Mutations in a nanobody against a bacterial iron-molybdenum cofactor biosynthesis domain

The surface that the nanobody covers on this bacterial dinitrogenase iron-molybdenum cofactor biosynthesis domain-containing protein consists of a strand, neighbouring loops and helices, with hydrophobic side chains lying among charged ones. All structures and binding effects described here are computed, and none is measured.

Target sequence: MNKSPTSLISHISWGRMEVTNNGETYQFKDCKVWPGGAKEWDWRLTGTRHQPGIQPADIEEILAQGIEFIVLSRGMQLMLQTCPETEELLRQSGIEYYIGHTKLAVDLFNSLMKQGKKVGGIFHSTC

Starting nanobody: QVQLVESGGGLAKPGGSLRLSCVATGTISSSSVLGWYRQAPGKDRELVAEILSADMIAYADSVKGRFTISRDDAKNAVYLQMSDLKSEDTAVYYCNIFRNGRRTTNLGPGEYWGQGTRVTVSS

A model of the two together, with the target as the first chain:
């Protein structure tokens, strides 16, 4: 039986993601997801660009959920990088992480969530 | 410095099979993500398959059930078994390696691409 909040990515295609939690489905182009929660990822708030990539500020909210694993997507064409500072933050935190194509990132996120892991993710559904 | 060499491309008929291989000149870390991508004329490059481990594999929807990715870290290799080939599978196929996670200590570039191997499926 599931006693913890969960979120599952129920759809991924170019420019569209769907996240389902508690029977409700939410649609995003870019999103942050954690157990029981999801929100739009607005690159303007942190000044994120494909290069140098995902910044520490982009993932701090996710890390605050007490996760043990975080998934960082690289986009559907692998154009999105991850800033060295972001990787350093993750290494110092002791949190396991994966960086890769959005499709595998989604599948890994869902697999870990279904295993009962406290997993977070940050996803980019275009380039 | 890692170099990737793809092989196994060629001409196939619809319903046929091909096996693609990609061999790296350096050691592949168990934490690396290995993948196959393809690009057809006039289209953007797209994912075919990626593998982190035997139980962490992603496929494009268009190839699920027909293609199988595998890795052999002892041979520094990644493979793509292609079955039930269709004309829409015609493309140049590229092998990709990306180092990943805190378990990687590779000091070189984080990503490597092969030069591609052509697959043509025609009646």
């Amino acid at each position: 039986m599931n006693k913890s909040p969960t979120s599952l990515i129920s759809h991924i295609s170019w420019g569209r993601m769907e996240v389902t939690n508690n029977g409700e489905t939410y649609q995003f182009k870019d999103c942050k997801v954690w157990p029981g929660g999801a929100k739009e990822w607005d690159w303007r708030l942190t000044g994120t660009r494909h290069q140098p990539g995902i910044q520490p500020a982009d993932i701090e909210e996710i890390l605050a959920q007490g996760i043990e694993f975080i998934v960082l997507s690289r986009g559907m064409q692998l154009m999105l990088q991850t800033c060295p500072e972001t990787e350093e933050l993750l290494r110092q935190s002791g949190i396991e992480y994966y960086i890769g194509h959005t499709k595998l990132a989604v599948d890994l996120f869902n697999s870990l969530m279904k295993q009962g892991k406290k997993v977070g993710g940050i996803f980019h559904s275009t380039c | 410095q890692v170099q990737l060499v793809e092989s196994g491309g060629g001409l196939a008929k619809p319903g046929g099979s091909l096996r693609l291989s990609c061999v790296a000149t350096g050691t592949i870390s168990s934490s690396s993500v290995l993948g196959w991508y393809r690009q057809a004329p006039g289209k953007d490059r797209e994912l075919v398959a990626e593998i982190l481990s035997a139980d962490m594999i992603a496929y494009a929807d268009s190839v699920k059930g027909r293609f199988t990715i595998s890795r052999d870290d002892a041979k520094n290799a990644v493979y793509l078994q292609m079955s039930d080939l269709k004309s829409e599978d015609t493309a140049v196929y590229y092998c990709n390696i990306f180092r990943n996670g805190r378990r990687t200590t590779n000091l070189g570039p984080g990503e490597y691409w092969g030069q591609g191997t052509r697959v043509t499926v025609s009646s």

Numbering is sequential along each chain and follows no antibody scheme. Every mutation is in the binder, and each variant is made from and compared with the parent, the best design so far.

Ala58Met alters a CDR2 residue that rests against the target's helical Lys103 and Leu104. Versus the parent, the variant is predicted to bind far worse. No reliable pose emerges, so crowding of the helix by the longer side chain is only an inference.

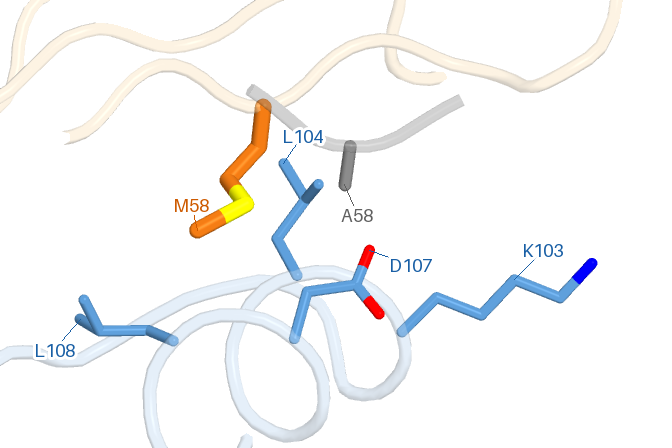
Ala58Met beside target Lys103, Leu104, Asp107 and Leu108, with the old side chain gray, the new one orange and target residues blue. Throughout, dashed lines are the polar contacts of just the one model drawn; only those that persist from model to model count as bonds in the text.

Ala58Tyr + Phe98Leu changes the same alanine and a CDR3 phenylalanine that packs against target Arg74 and Ile99. Predicted affinity falls sharply. The binder cannot be placed with confidence; a ring at position 58 may be too bulky, but the two effects cannot be separated.

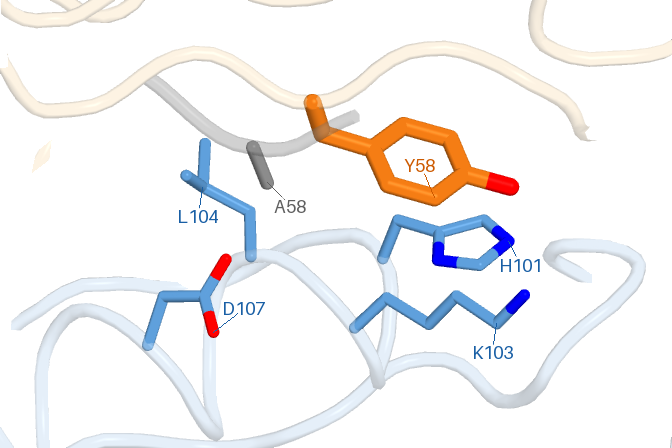
Ala58Tyr with target His101, Lys103, Leu104 and Asp107.

Tyr59Ala removes a CDR2 ring that only grazes target Lys103. Once it is introduced, the nanobody is modelled as a weaker binder. Its pose is uncertain, and so faint a contact does not explain the loss; the tyrosine may support the nanobody's own structure.

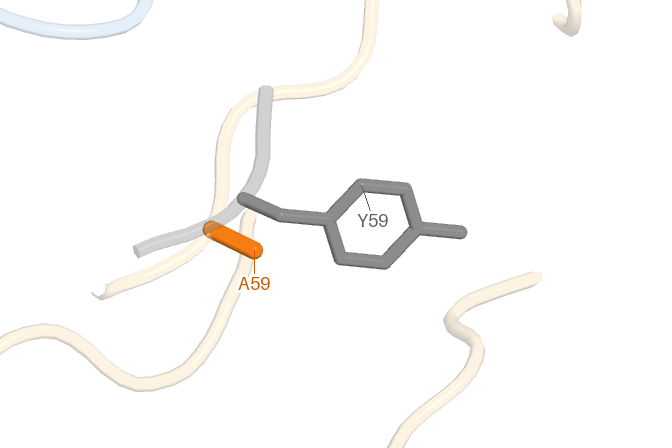
Tyr59Ala, with no target residue near enough to draw.

Ala58Trp puts the largest side chain where alanine meets target Lys103 and Leu104. Against the parent, it is expected to bind much worse. There is again no dependable pose, consistent with a shortage of room beside the helix.

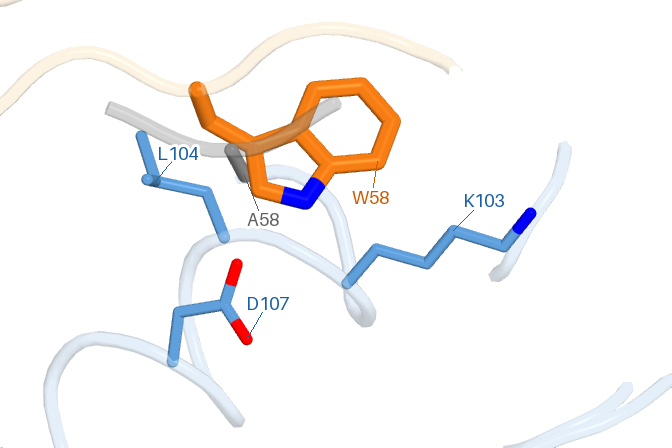
Ala58Trp with target Lys103, Leu104 and Asp107.

Pro109Leu replaces a CDR3 proline that has no stable contact with the target. Computed affinity improves greatly, and the variant becomes the parent. Leu109 packs against target Glu87 and Ile99 and forms a hydrogen bond from its backbone to Glu87. The gain plausibly has two sources, since leucine offers both hydrophobic reach and the backbone NH that proline lacks.

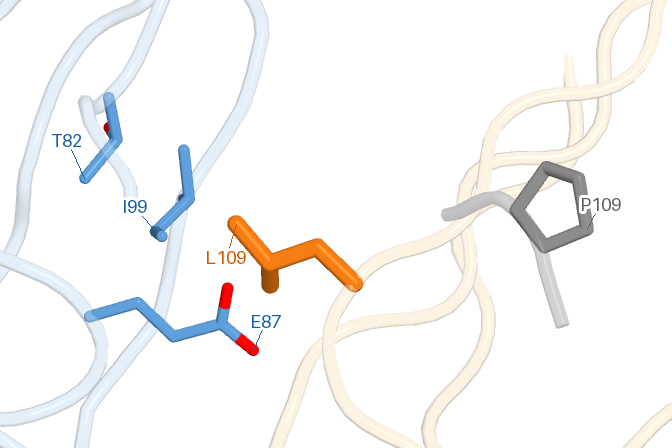
Pro109Leu with target Thr82, Glu87 and Ile99, the old binder laid onto the new pose.

Asn100Gln + Gly110Gln changes two CDR3 residues. The asparagine lies against target Tyr98 and Ile99 and hydrogen-bonds to the Ile99 backbone, while the glycine makes no lasting contact. With both mutations the nanobody becomes a tighter binder in the prediction, and both are carried forward. Gln100 keeps the bond and packing at Ile99, and Gln110 stays unengaged. These contacts do not explain the gain, and neither mutation can be credited alone.

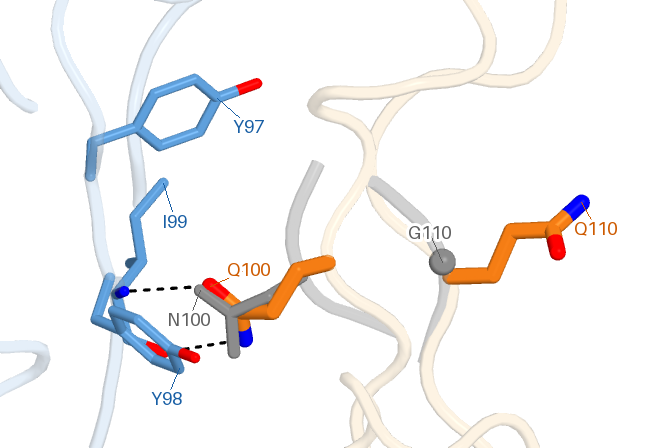
Asn100Gln + Gly110Gln with target Tyr97, Tyr98 and Ile99.

Phe98Gln exchanges the ring that packs against target Arg74 and Ile99 for an amide. Relative to the parent, it is predicted to bind better, and it is retained. Gln98 hydrogen-bonds to Arg74, probably a more suitable partnership for that charged group. Elsewhere, binder Val33 reaches target Leu104, and the backbones of binder Leu107 and Leu109 bond to target Arg91 and Glu87, respectively. Packing is lost from binder Glu50, Leu52 and Leu109 to target His101, Tyr98 and Glu87, so the benefit may reflect a wider resettling.

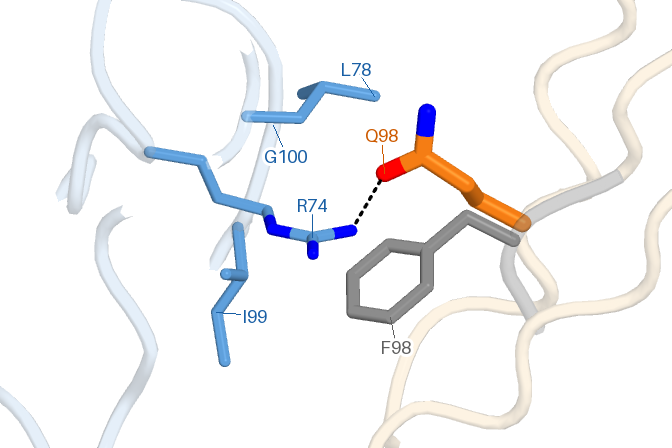
Phe98Gln with target Arg74, Leu78, Ile99 and Gly100.

Asn106Glu adds negative charge at a CDR3 position that brushes target Glu88 and Arg91. Modelled affinity is greatly reduced. Glu106 finds no steady partner, and binder Leu109 loses its bond to target Glu87. Repulsion from the target's Glu87 and Glu88 may displace the loop.

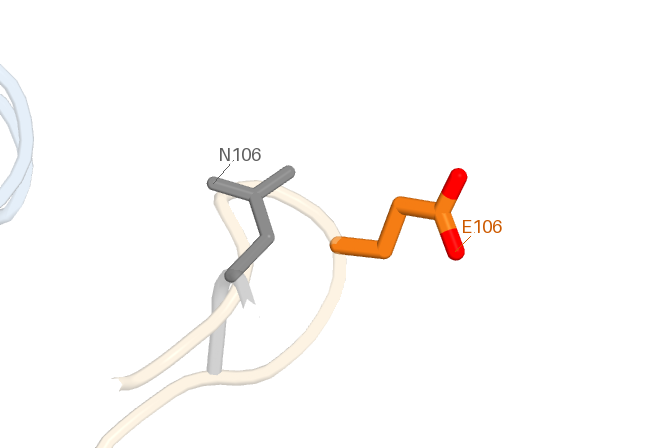
Asn106Glu, the old binder laid onto the new pose, with no target residue within drawing range.

Arg103Pro + Leu109Ile alters two CDR3 contacts. The arginine bonds to the backbone of target Arg91 and packs against Gly94; the leucine lies against target Arg74 and Ile99 and bonds to Glu87. The result is expected to be a far weaker binder. Pro103 merely packs against Arg91, and Ile109 keeps only Ile99. Binder Leu107 also loses its bond, although binder Glu50 regains target His101. Proline cannot donate a hydrogen bond and isoleucine's branching may fit poorly, so either could be responsible.

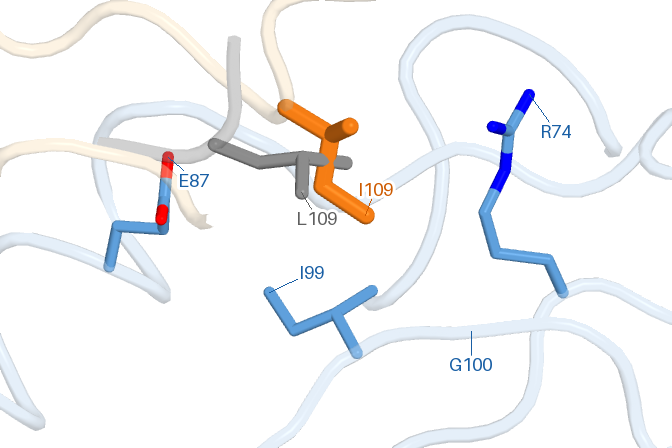
Leu109Ile with target Arg74, Glu87, Ile99 and Gly100.

Ala58Met is next made in the current parent, where the alanine still sits against target Lys103 and Leu104. Versus this parent, computed binding is far worse. Methionine touches both residues, but binder Leu47 and Glu50 lose their packing on Lys103 and Leu104, respectively, and binder Asp61 loses its salt bridge to Lys103. The larger side chain appears to hold its neighbours away from the helix.

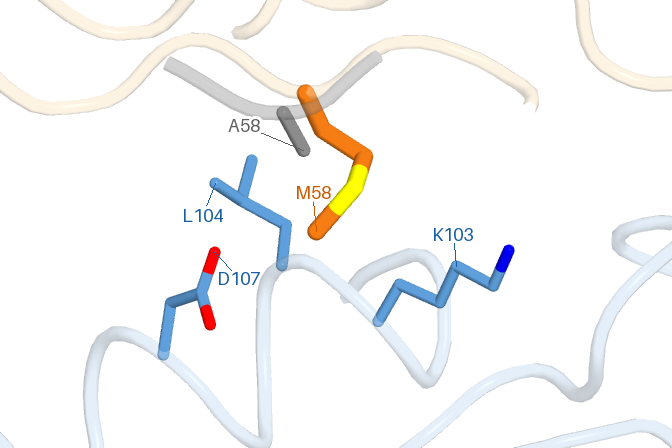
Ala58Met with target Lys103, Leu104 and Asp107.

Leu107Val shortens a CDR3 residue whose backbone bonds to target Arg91. Predicted affinity is essentially unchanged, and the parent stays. Val107 only skims Arg91, which suggests that neither the bond nor the leucine side chain is essential.

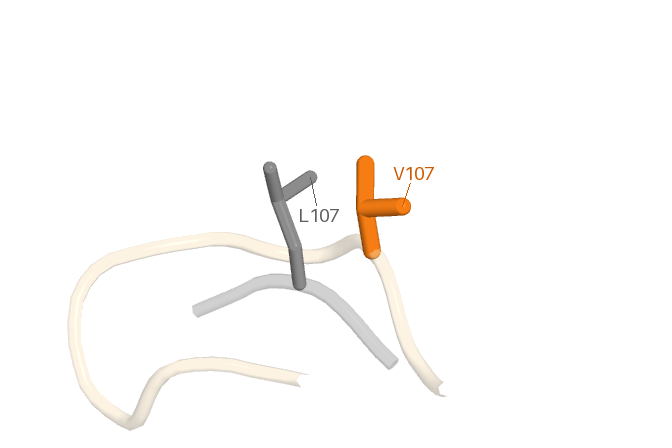
Leu107Val, with no target residue close enough to show.

Arg103Met replaces the binder arginine that engages the target's Arg91 backbone and Gly94. With this mutation the nanobody is modelled as a much weaker binder. Met103 makes no stable contact, and binder Leu107 loses its bond. Binder Arg102 takes up the target's Gly94 backbone and Tyr97, apparently without compensating. Methionine offers length but no side-chain donor, so arginine's hydrogen bonding probably anchors the loop.

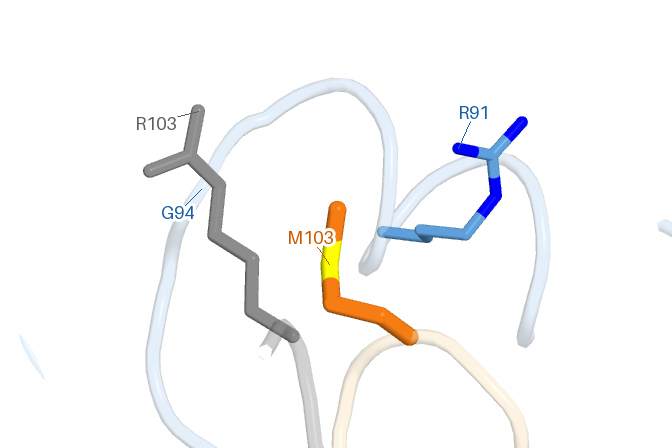
Arg103Met with target Arg91 and Gly94.

Arg102Tyr + Gly108Lys changes two lightly engaged CDR3 residues, the arginine near target Arg91 and Tyr97, the glycine near target Glu87 and Arg91. Compared with the parent, the variant is expected to bind far worse. Tyr102 just reaches Tyr97, and Lys108 has no steady partner. Binder Leu109 gains packing on target Glu87, but binder Gln98 and Leu107 lose their hydrogen bonds and Val33 leaves target Leu104. Either mutation might reshape the loop.

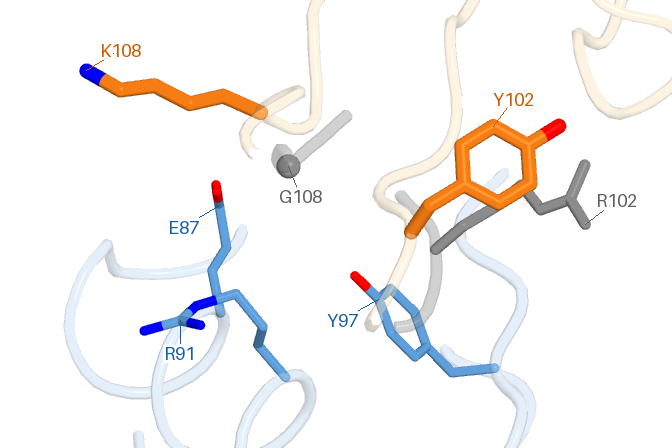
Arg102Tyr + Gly108Lys with target Glu87, Arg91 and Tyr97.

Ala58Leu + Gln98Arg replaces the alanine against target Lys103 and Leu104 and the glutamine bonded to target Arg74. Computed affinity drops steeply, and no trustworthy pose remains. Crowding at position 58 and repulsion between binder Arg98 and target Arg74 are both plausible, but neither is isolated.

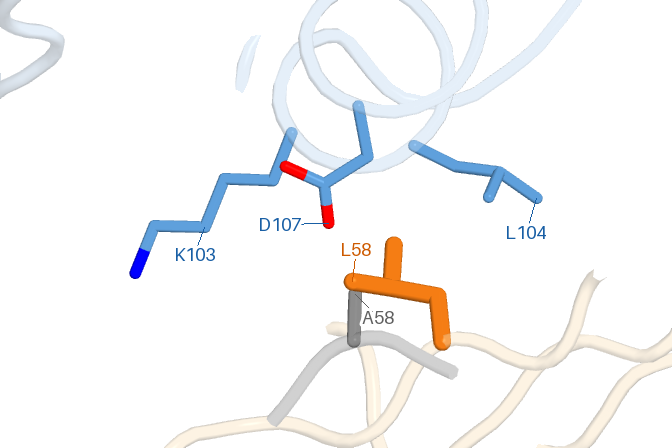
Ala58Leu with target Lys103, Leu104 and Asp107.

Leu107Ile substitutes an isomer for the leucine whose backbone bonds to target Arg91. The nanobody is predicted to be neither appreciably tighter nor weaker, and the parent is kept. Like valine, isoleucine makes only glancing contact with Arg91, so this position seems tolerant of aliphatic shape.

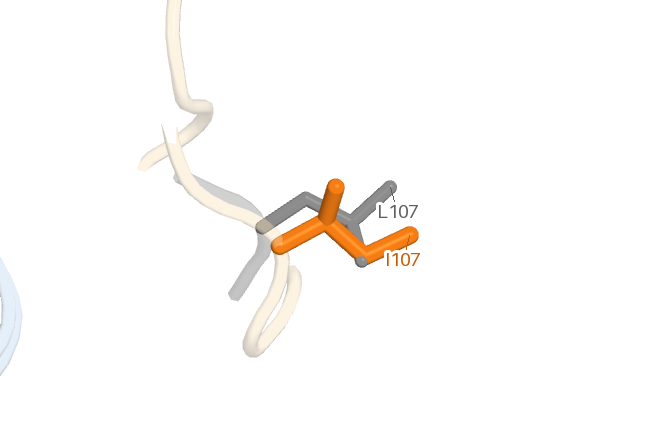
Leu107Ile, with no target residue near enough to appear.

Gly108Asp places an acid where glycine lightly touches target Glu87 and Arg91. Versus the parent, it binds worse in the model. Asp108 has no lasting contact. Binder Gln98 gains packing on target Leu78, but both flanking leucines lose their backbone bonds and binder Val33 loses target Leu104. Repulsion from Glu87 is possible, though the loss in the Lys108 double variant would also fit a need for glycine's small size or flexibility.

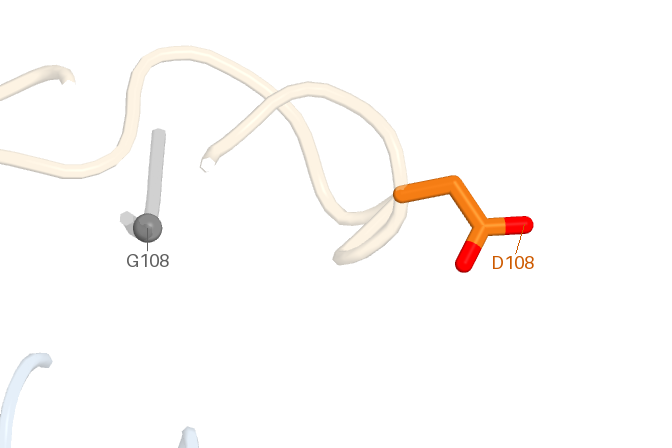
Gly108Asp, the old binder laid onto the new pose, with no target residue close enough to draw.

The best design overall carries Phe98Gln + Asn100Gln + Pro109Leu + Gly110Gln, all in CDR3. It has a confidently modelled interface and is predicted to bind far better than the starting nanobody.

Final nanobody: QVQLVESGGGLAKPGGSLRLSCVATGTISSSSVLGWYRQAPGKDRELVAEILSADMIAYADSVKGRFTISRDDAKNAVYLQMSDLKSEDTAVYYCNIQRQGRRTTNLGLQEYWGQGTRVTVSS

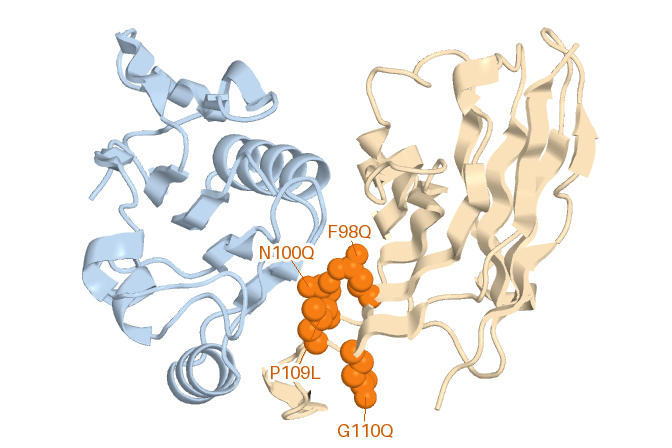
The final complex, with the target pale blue, the binder pale orange and side chains that differ from the start as orange spheres.

The predictions favor a binder whose CDR3 combines hydrophobic packing with well-placed hydrogen bonds. Leucine at 109 covers target Ile99 while its backbone bonds to Glu87, glutamine at 98 pairs with target Arg74, and arginine at 103 holds the target's Arg91 backbone. An amide at 100 bonds to the target's Ile99 backbone. Around these, binder Asp61 and Glu111 form salt bridges with target Lys103 and Arg74, and framework Tyr37, Leu47 and Trp113 together cover target Leu78 and His101, although none of these residues is varied here.

The predictions also favor keeping alanine at binder position 58, close against the helix, along with Tyr59, Asn106 and Gly108, whereas position 107 accepts leucine, valine or isoleucine. They argue against bulk at 58, proline at 109, loss of the donor at 103, and acids at 106 or 108 near the target's Glu87 and Glu88.